User: The target is a bacterial AdoMet activation domain-containing protein.

Target sequence: MKPNNPGITVFNNIPLETLREFIDWTPFFMSWELRGKYPAIFNDTTVGAEALRIFDDANVILDKIIHDNSLAAKAVCGIFPANRVGDDDVELHCDSGQVMLYFLRQQSQKSPGTPNLCLADFIAPKEYGEDYIGAFAVTAGIGLEHIVRVFEADHDDYSAIMAKAIADRLAEAAAEWLHFKVRTELWGYATTETLNNQGLIDEEYQGIRPAPGYPACPDHTEKKTLFALLDVENNAGIWLTENYAMYPAAAVSGWYFAHPQSKYFPIGKIGRDQVKDYARRKGMSIEEVERWLSPNLGYEV

Starting minibinder: MKFTQEEYLESLEEDFKIALENPEGRREAFELLEMAIEYLKLGYFEDKDDLIKYLKEIFKSVGYSDDAFEAYESYLKELK

The predicted pose of the binder on its target:
Amino acid sequence: MKPNNPGITVFNNIPLETLREFIDWTPFFMSWELRGKYPAIFNDTTVGAEALRIFDDANVILDKIIHDNSLAAKAVCGIFPANRVGDDDVELHCDSGQVMLYFLRQQSQKSPGTPNLCLADFIAPKEYGEDYIGAFAVTAGIGLEHIVRVFEADHDDYSAIMAKAIADRLAEAAAEWLHFKVRTELWGYATTETLNNQGLIDEEYQGIRPAPGYPACPDHTEKKTLFALLDVENNAGIWLTENYAMYPAAAVSGWYFAHPQSKYFPIGKIGRDQVKDYARRKGMSIEEVERWLSPNLGYEV
Amino acid sequence: MKFTQEEYLESLEEDFKIALENPEGRREAFELLEMAIEYLKLGYFEDKDDLIKYLKEIFKSVGYSDDAFEAYESYLKELK
Repeated sequence: MKPNNPGITVFNNIPLETLREFIDWTPFFMSWELRGKYPAIFNDTTVGAEALRIFDDANVILDKIIHDNSLAAKAVCGIFPANRVGDDDVELHCDSGQVMLYFLRQQSQKSPGTPNLCLADFIAPKEYGEDYIGAFAVTAGIGLEHIVRVFEADHDDYSAIMAKAIADRLAEAAAEWLHFKVRTELWGYATTETLNNQGLIDEEYQGIRPAPGYPACPDHTEKKTLFALLDVENNAGIWLTENYAMYPAAAVSGWYFAHPQSKYFPIGKIGRDQVKDYARRKGMSIEEVERWLSPNLGYEV
Repeated sequence: MKFTQEEYLESLEEDFKIALENPEGRREAFELLEMAIEYLKLGYFEDKDDLIKYLKEIFKSVGYSDDAFEAYESYLKELK
């Protein structure tokens, strides 16, 4: 579907009050090794009292962060004409020309009639007409370093750890908020979506937002392409380390696929033939590909 | 077959542990259940109860209680 707002959109200051409404608290408790689903976790006879105390402490810190405006949340996204090329790649068009995105296909044994998946399958080939792909980057970590330093200077490691966990939750909330805005407004393929926060957490919406480096697209070096495409450092204040980690750490980036059948999946292990082909498609050495995809190699180098 | 059955099962176990130890890995853990069903169809497990025992040990190894595993077990039982 043709987007309402093609090209790049920048959000310089996302209100933290807005993001608070999008927080998924369940992963927050896992950072404290408390396993259970929010809000039912508070009723657990073993961990409920501790979970409630930690939740209350977190909300005191979050209230202060919002009141003082001591963290900033920023985002950039874009929606671009794109088509699948070959079996496993996507060609998109932006103001600077053509950009290639390179993906990997599962090599698992499947039952008859069940295909091995690749993210490129969710973008139409050129002969089917013009399709689109999205990209995004968000952070809620701007200002976090100062907050943490103040707590650490007071020898309050608990609050320092909690501030970092809160920023992570706000970054994920920003990713959820932005994806909702993309689906219902900027791309606009889901204008009748009526999901509450639980529906968003359960992913009852159409489309996915897989991150480079996660199992469906495990090549972290593709973040370089995403960051260049969206000018992420200038537009959102997020930059990449030499090892493609995002700074601030409270950041999320990824692709948007709108296909009704799009879903997450791991590519799993890949063989030597697949690595050789990927290296050829990207114009990287086999050695470099093996380094960046080492967790996915089904063979020893 | 590109890899051995043992290699596919080792990869499955590794992927589950990574997903389950990640606070944001819930969706990927549910997708891995679909892959596990494909392996059941291929005969890697005797039956669905055998698969459930296998997965329960993985979840236990990363700190999941039987109650926390139940949602995943319920989803697995609904898959064809």

Nothing here is measured; all structures and effects on binding are model predictions.

With K2F and F3A, does the binder retain, exceed or fall short of the starting design's predicted binding?

Advisor: It falls far short. K2 originally forms a salt bridge with target D273, while F3 rests against target K269, I270 and G298. The variant has no reliable pose, perhaps because it loses both the charge and the bulk of this anchor.

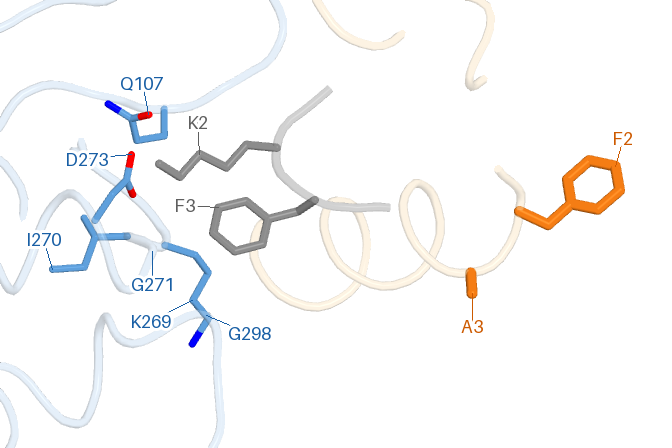
K2F and F3A, overlaid on the earlier pose near target K269, I270 and D273, with old side chains gray, new ones orange and target residues blue. These views use one predicted model apiece and draw its polar contacts as dashes; the text goes by what most predictions agree on, which may be fewer bonds.

User: Describe the change in predicted affinity from E14D and D15L.

Advisor: It falls. In the parent sequence, E14 pairs with target K269, and D15 grazes target P266 and G268. The variant cannot be placed confidently, so which mutation hurts is unclear.

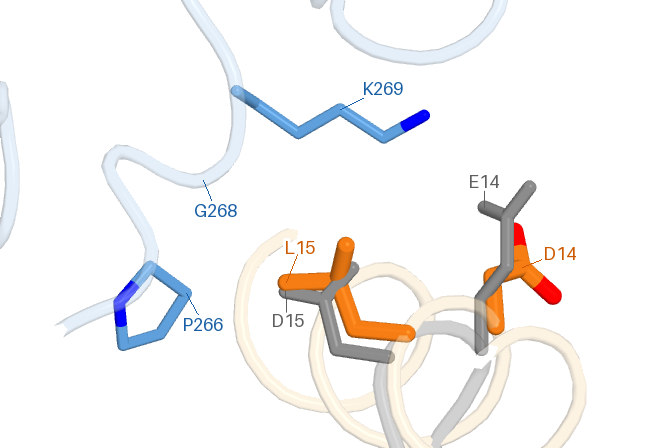
E14D and D15L near target P266, G268 and K269.

User: What would you anticipate from E24N and E38N?

Advisor: A steep decline in predicted binding, with no dependable pose. E24 forms a salt bridge with target R169, and E38 hydrogen-bonds to target S111, including its backbone. Asparagine is shorter and neutral, so it may fail at either job.

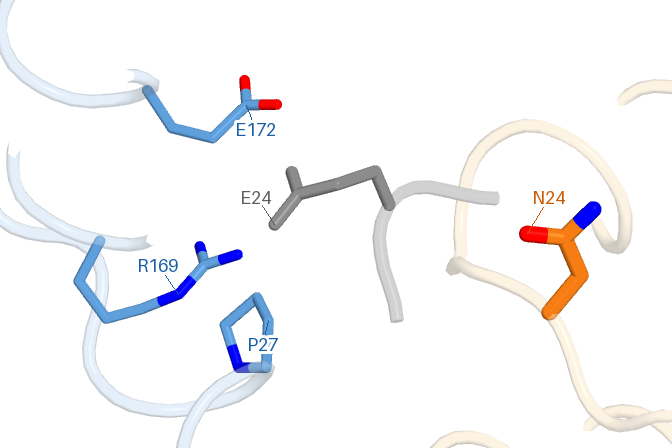
E24N, overlaid on the earlier pose near target P27, R169 and E172.

User: Do E31L and Y64H favor binding?

Advisor: They are predicted to disfavor it. Binder E31 lies against target Y264, and binder Y64 against target R35. With the variant's placement uncertain, neither mutation can be singled out.

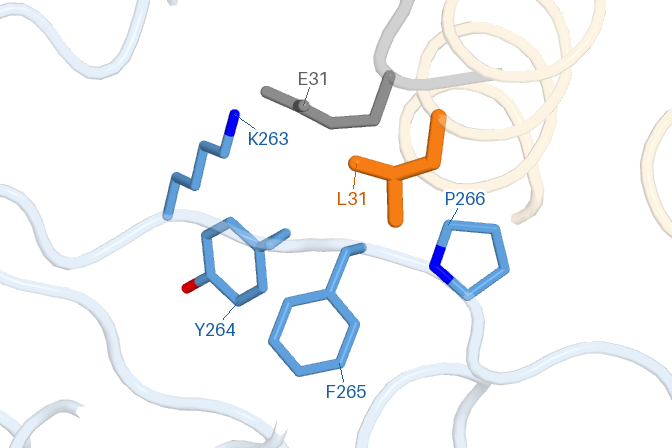
E31L near target K263, Y264, F265 and P266.

User: Would M35E and D67F be worth keeping?

Advisor: Yes, predicted binding improves, and both enter the parent sequence. E35 preserves methionine's contact with target P266 while adding a hydrogen bond to target Q106 and a salt bridge to target K110. Glutamate seems suited to this partly polar site. F67 meets target A40, where D67 has no steady partner, so either mutation could contribute.

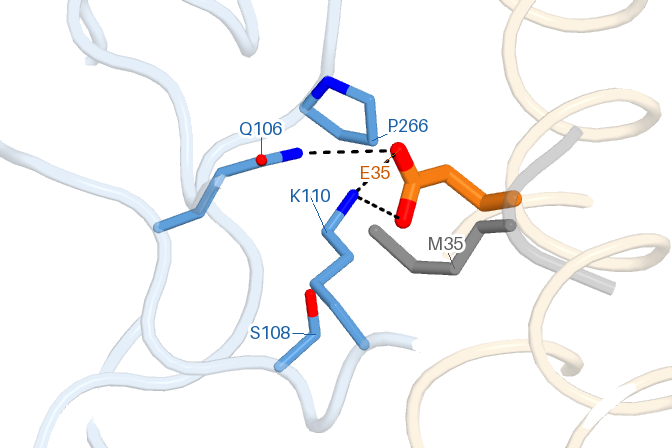
M35E near target Q106, S108, K110 and P266.

User: How does a variant with Y8I and R27N compare with the parent sequence?

Advisor: It falls short in predicted binding. Y8 hydrogen-bonds to the backbone of target Q107 and lies along target S108 and Q109, whereas I8 only brushes S108. N27 hydrogen-bonds to target E203 and the I201 backbone, but gives up arginine's salt bridge to E203 and contact with target Y264. Both replacements may be too short.

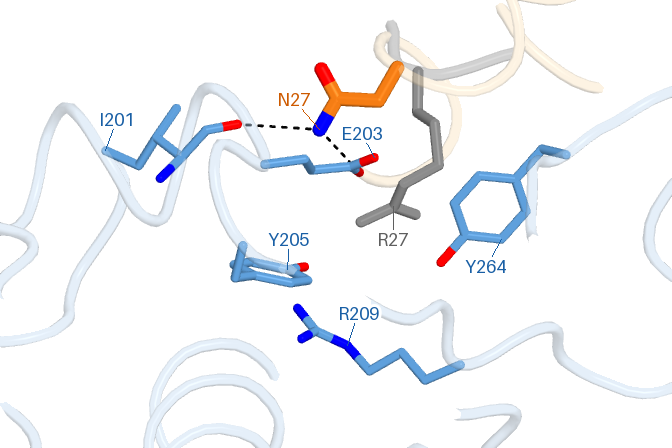
R27N near target I201, E203, R209 and Y264.

User: What happens to predicted affinity with E24K and E34D?

Advisor: It drops sharply, and no convincing pose emerges. Binder E24 and E34 form salt bridges with target R169 and K263, respectively. Lysine could repel R169, and the shorter aspartate might not reach K263.

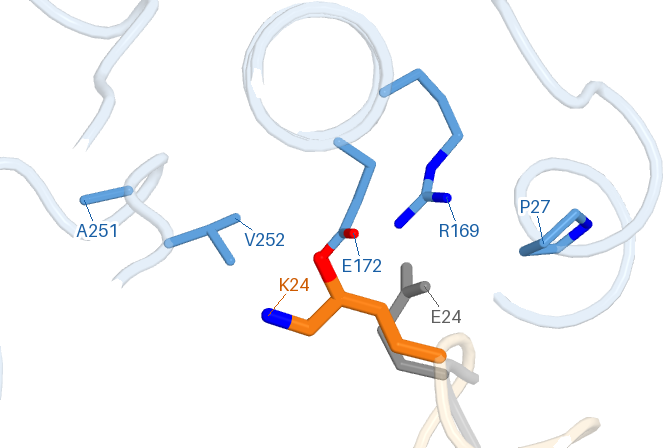
E24K near target P27, R169 and E172.

User: What outcome would you expect from L20Q and Y44N?

Advisor: A large decline in predicted binding. L20 only skims target M30 and R35, while Y44 hydrogen-bonds to target Q109. The variant's pose is unresolved, and those modest contacts do not explain so large a loss.

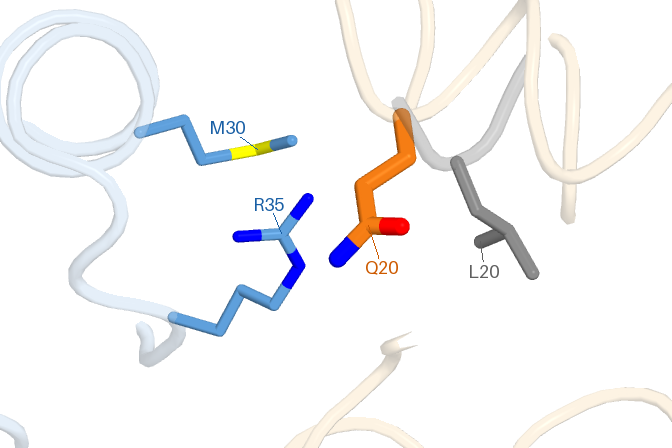
L20Q, overlaid on the earlier pose near target M30 and R35.

User: Does E31G favor or disfavor binding?

Advisor: The prediction favors it, and it joins the parent sequence. Glycine nearly abandons E31's contact with target Y264, while binder D15 settles against target P215 and P266. Binder R27 loses its salt bridge to target E203. Removing the side chain may let the binder reseat, which would also fit the decline with leucine here, although that variant includes Y64H.

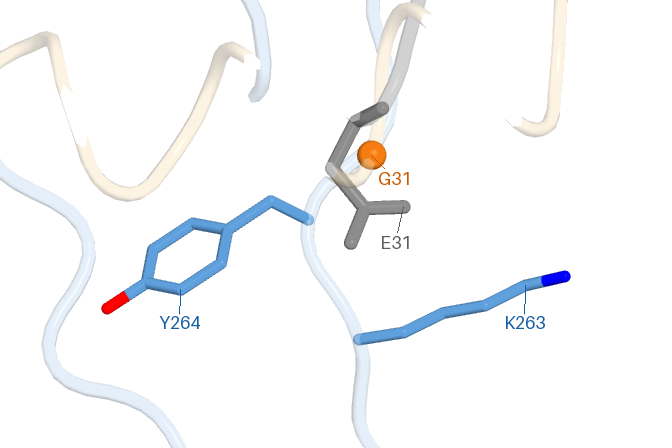
E31G near target K263 and Y264.

User: Are N22D, E24S and L32V worth adopting?

Advisor: Yes, together they improve predicted binding and are carried forward. E24, by now leaning on target Y214, gives way to a serine that hydrogen-bonds to target E172. The original salt bridge to target R169 thus appears dispensable. V32 touches target P215 as well as leucine's partner P266, while position 22 stays peripheral. No mutation can claim the gain alone.

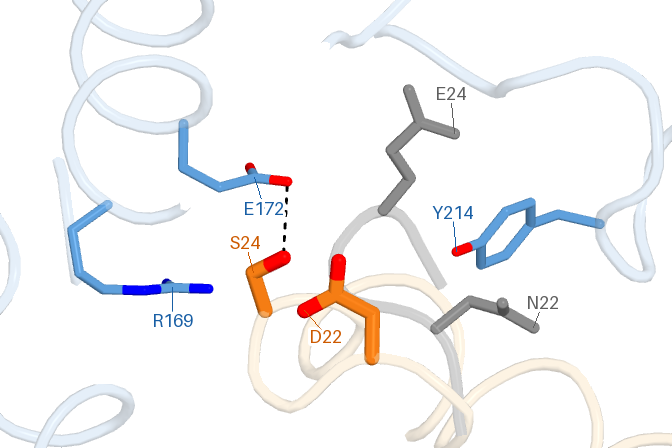
E24S and N22D near target R169, E172 and Y214, with the old binder overlaid on the new pose.

User: Does adding A19L and L42V retain, exceed or fall short of the parent sequence's binding?

Advisor: It exceeds it in the prediction, so both stay. A19 hardly reaches target Y214 and P215, but leucine nestles against them, plausibly burying their rings. V42 keeps leucine's contacts with target K110 and S111. The contacts point toward A19L, though this step does not isolate it.

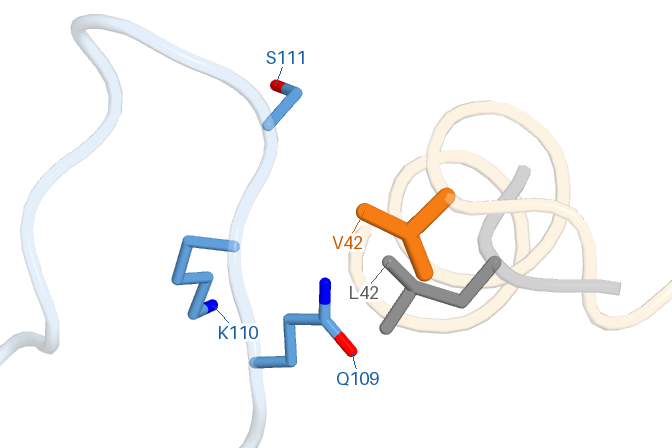
L42V near target Q109, K110 and S111.

User: How does predicted affinity respond to S11Q and A71E?

Advisor: It rises, and both are kept. Q11 retains serine's contact with target K269 and extends to target G268 and the P295 backbone, where it forms a hydrogen bond. E71 turns alanine's simple contact with target K37 into a salt bridge. Longer polar side chains seem to suit both sites.

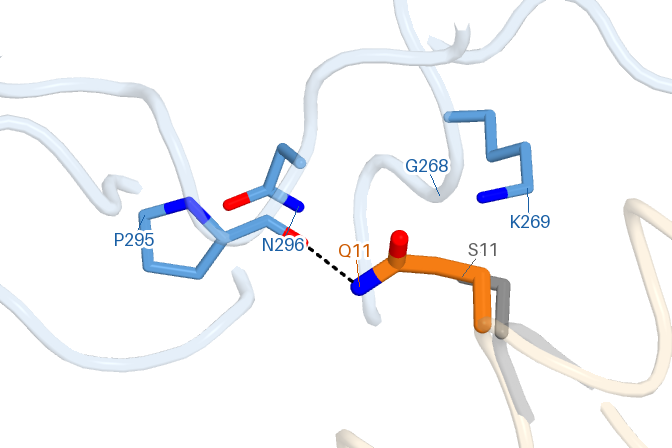
S11Q near target G268, K269, P295 and N296.

User: What would you anticipate from E14K, I18F and S65T?

Advisor: An improvement in predicted binding, and all three pass into the parent sequence. Neither E14 nor I18 has a steady target partner at this stage. K14 hydrogen-bonds to the backbone of target P295, and F18 joins L19 against target Y214 and P215, a natural surface for an aromatic ring. T65 loses serine's hydrogen bond to target D44, so the gain may come from the other two.

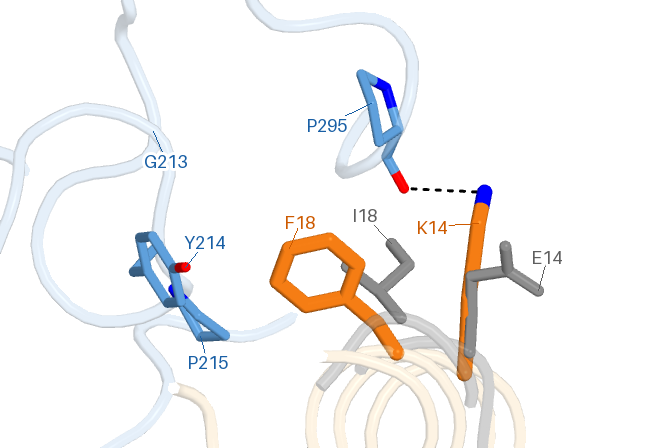
I18F and E14K near target G213, Y214, P215 and P295.

User: Comment on whether D15N and D22G favor binding.

Advisor: They disfavor it in the prediction. N15 keeps aspartate's contact with target P215 but loses P266. D22 now hydrogen-bonds to target Y214, which the glycine does not, merely grazing target M30. Either loss could loosen the hold on this patch.

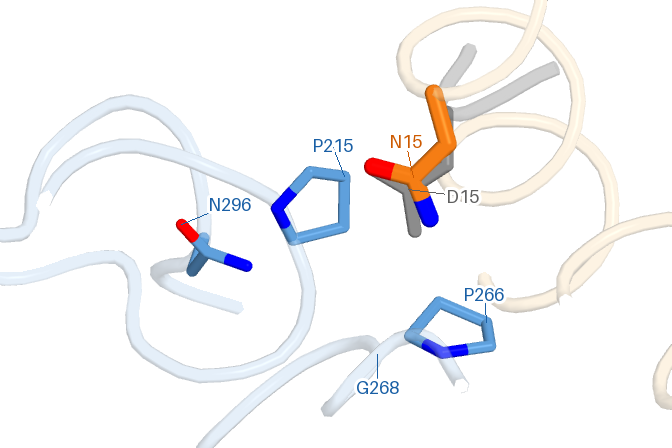
D15N near target P215, P266, G268 and N296.

User: Would Y8L and D15Q be worth keeping?

Advisor: No, predicted binding declines. L8 scarcely reaches target S108 and loses tyrosine's contact with target K269. Q15 trades contacts with target P215 and P266 for a hydrogen bond to the target G268 backbone. Binder E10 also loses its salt bridge to K269. Tyrosine's reach and aspartate's compact fit may both matter.

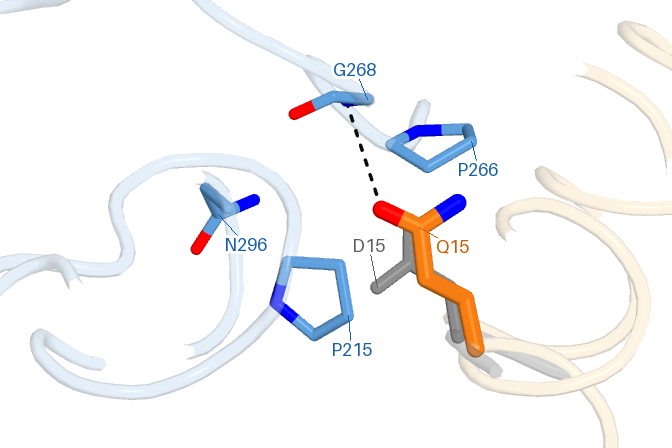
D15Q near target P215, P266, G268 and N296.

User: Which design is best overall?

Advisor: The parent sequence after E14K, I18F and S65T. It has a confidently modelled interface and is predicted to bind far better than the start.

Its sequence is: MKFTQEEYLEQLEKDFKFLLEDPSGRREAFGVLEEAIEYLKVGYFEDKDDLIKYLKEIFKSVGYTDFAFEEYESYLKELK

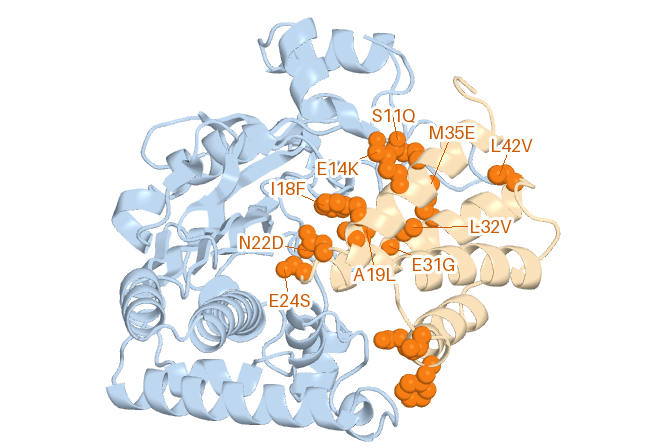
The final complex, with the target pale blue, the binder pale orange and side chains that differ from the start as orange spheres.

User: What does this target want from a binder?

Advisor: The predictions favor nonpolar cover for target Y214, P215 and P266, supplied by binder F18, L19 and V32, with D15 and D22 alongside. They favor aromatic F3 and Y8 near target K269, and long polar Q11 and K14 reaching the target P295 backbone.

Around these, they favor complementary charges: binder E10, E34, E35 and E71 meet target K269, K263, K110 and K37, while binder K2, R26 and R27 meet target D273, D202 and E172. Binder E38 hydrogen-bonds to target S111, and Y64 and F67 cover target R35 and A40. Small residues fit at binder positions 24 and 31.

The predictions argue against stripping the K2 and F3 anchor, making Y8 aliphatic, replacing D15, shortening R27 or E38, putting lysine at 24, or combining L20Q with Y44N. These cautions all come from paired mutations, so individual blame is uncertain. Only E31G has a predicted effect that belongs to it alone.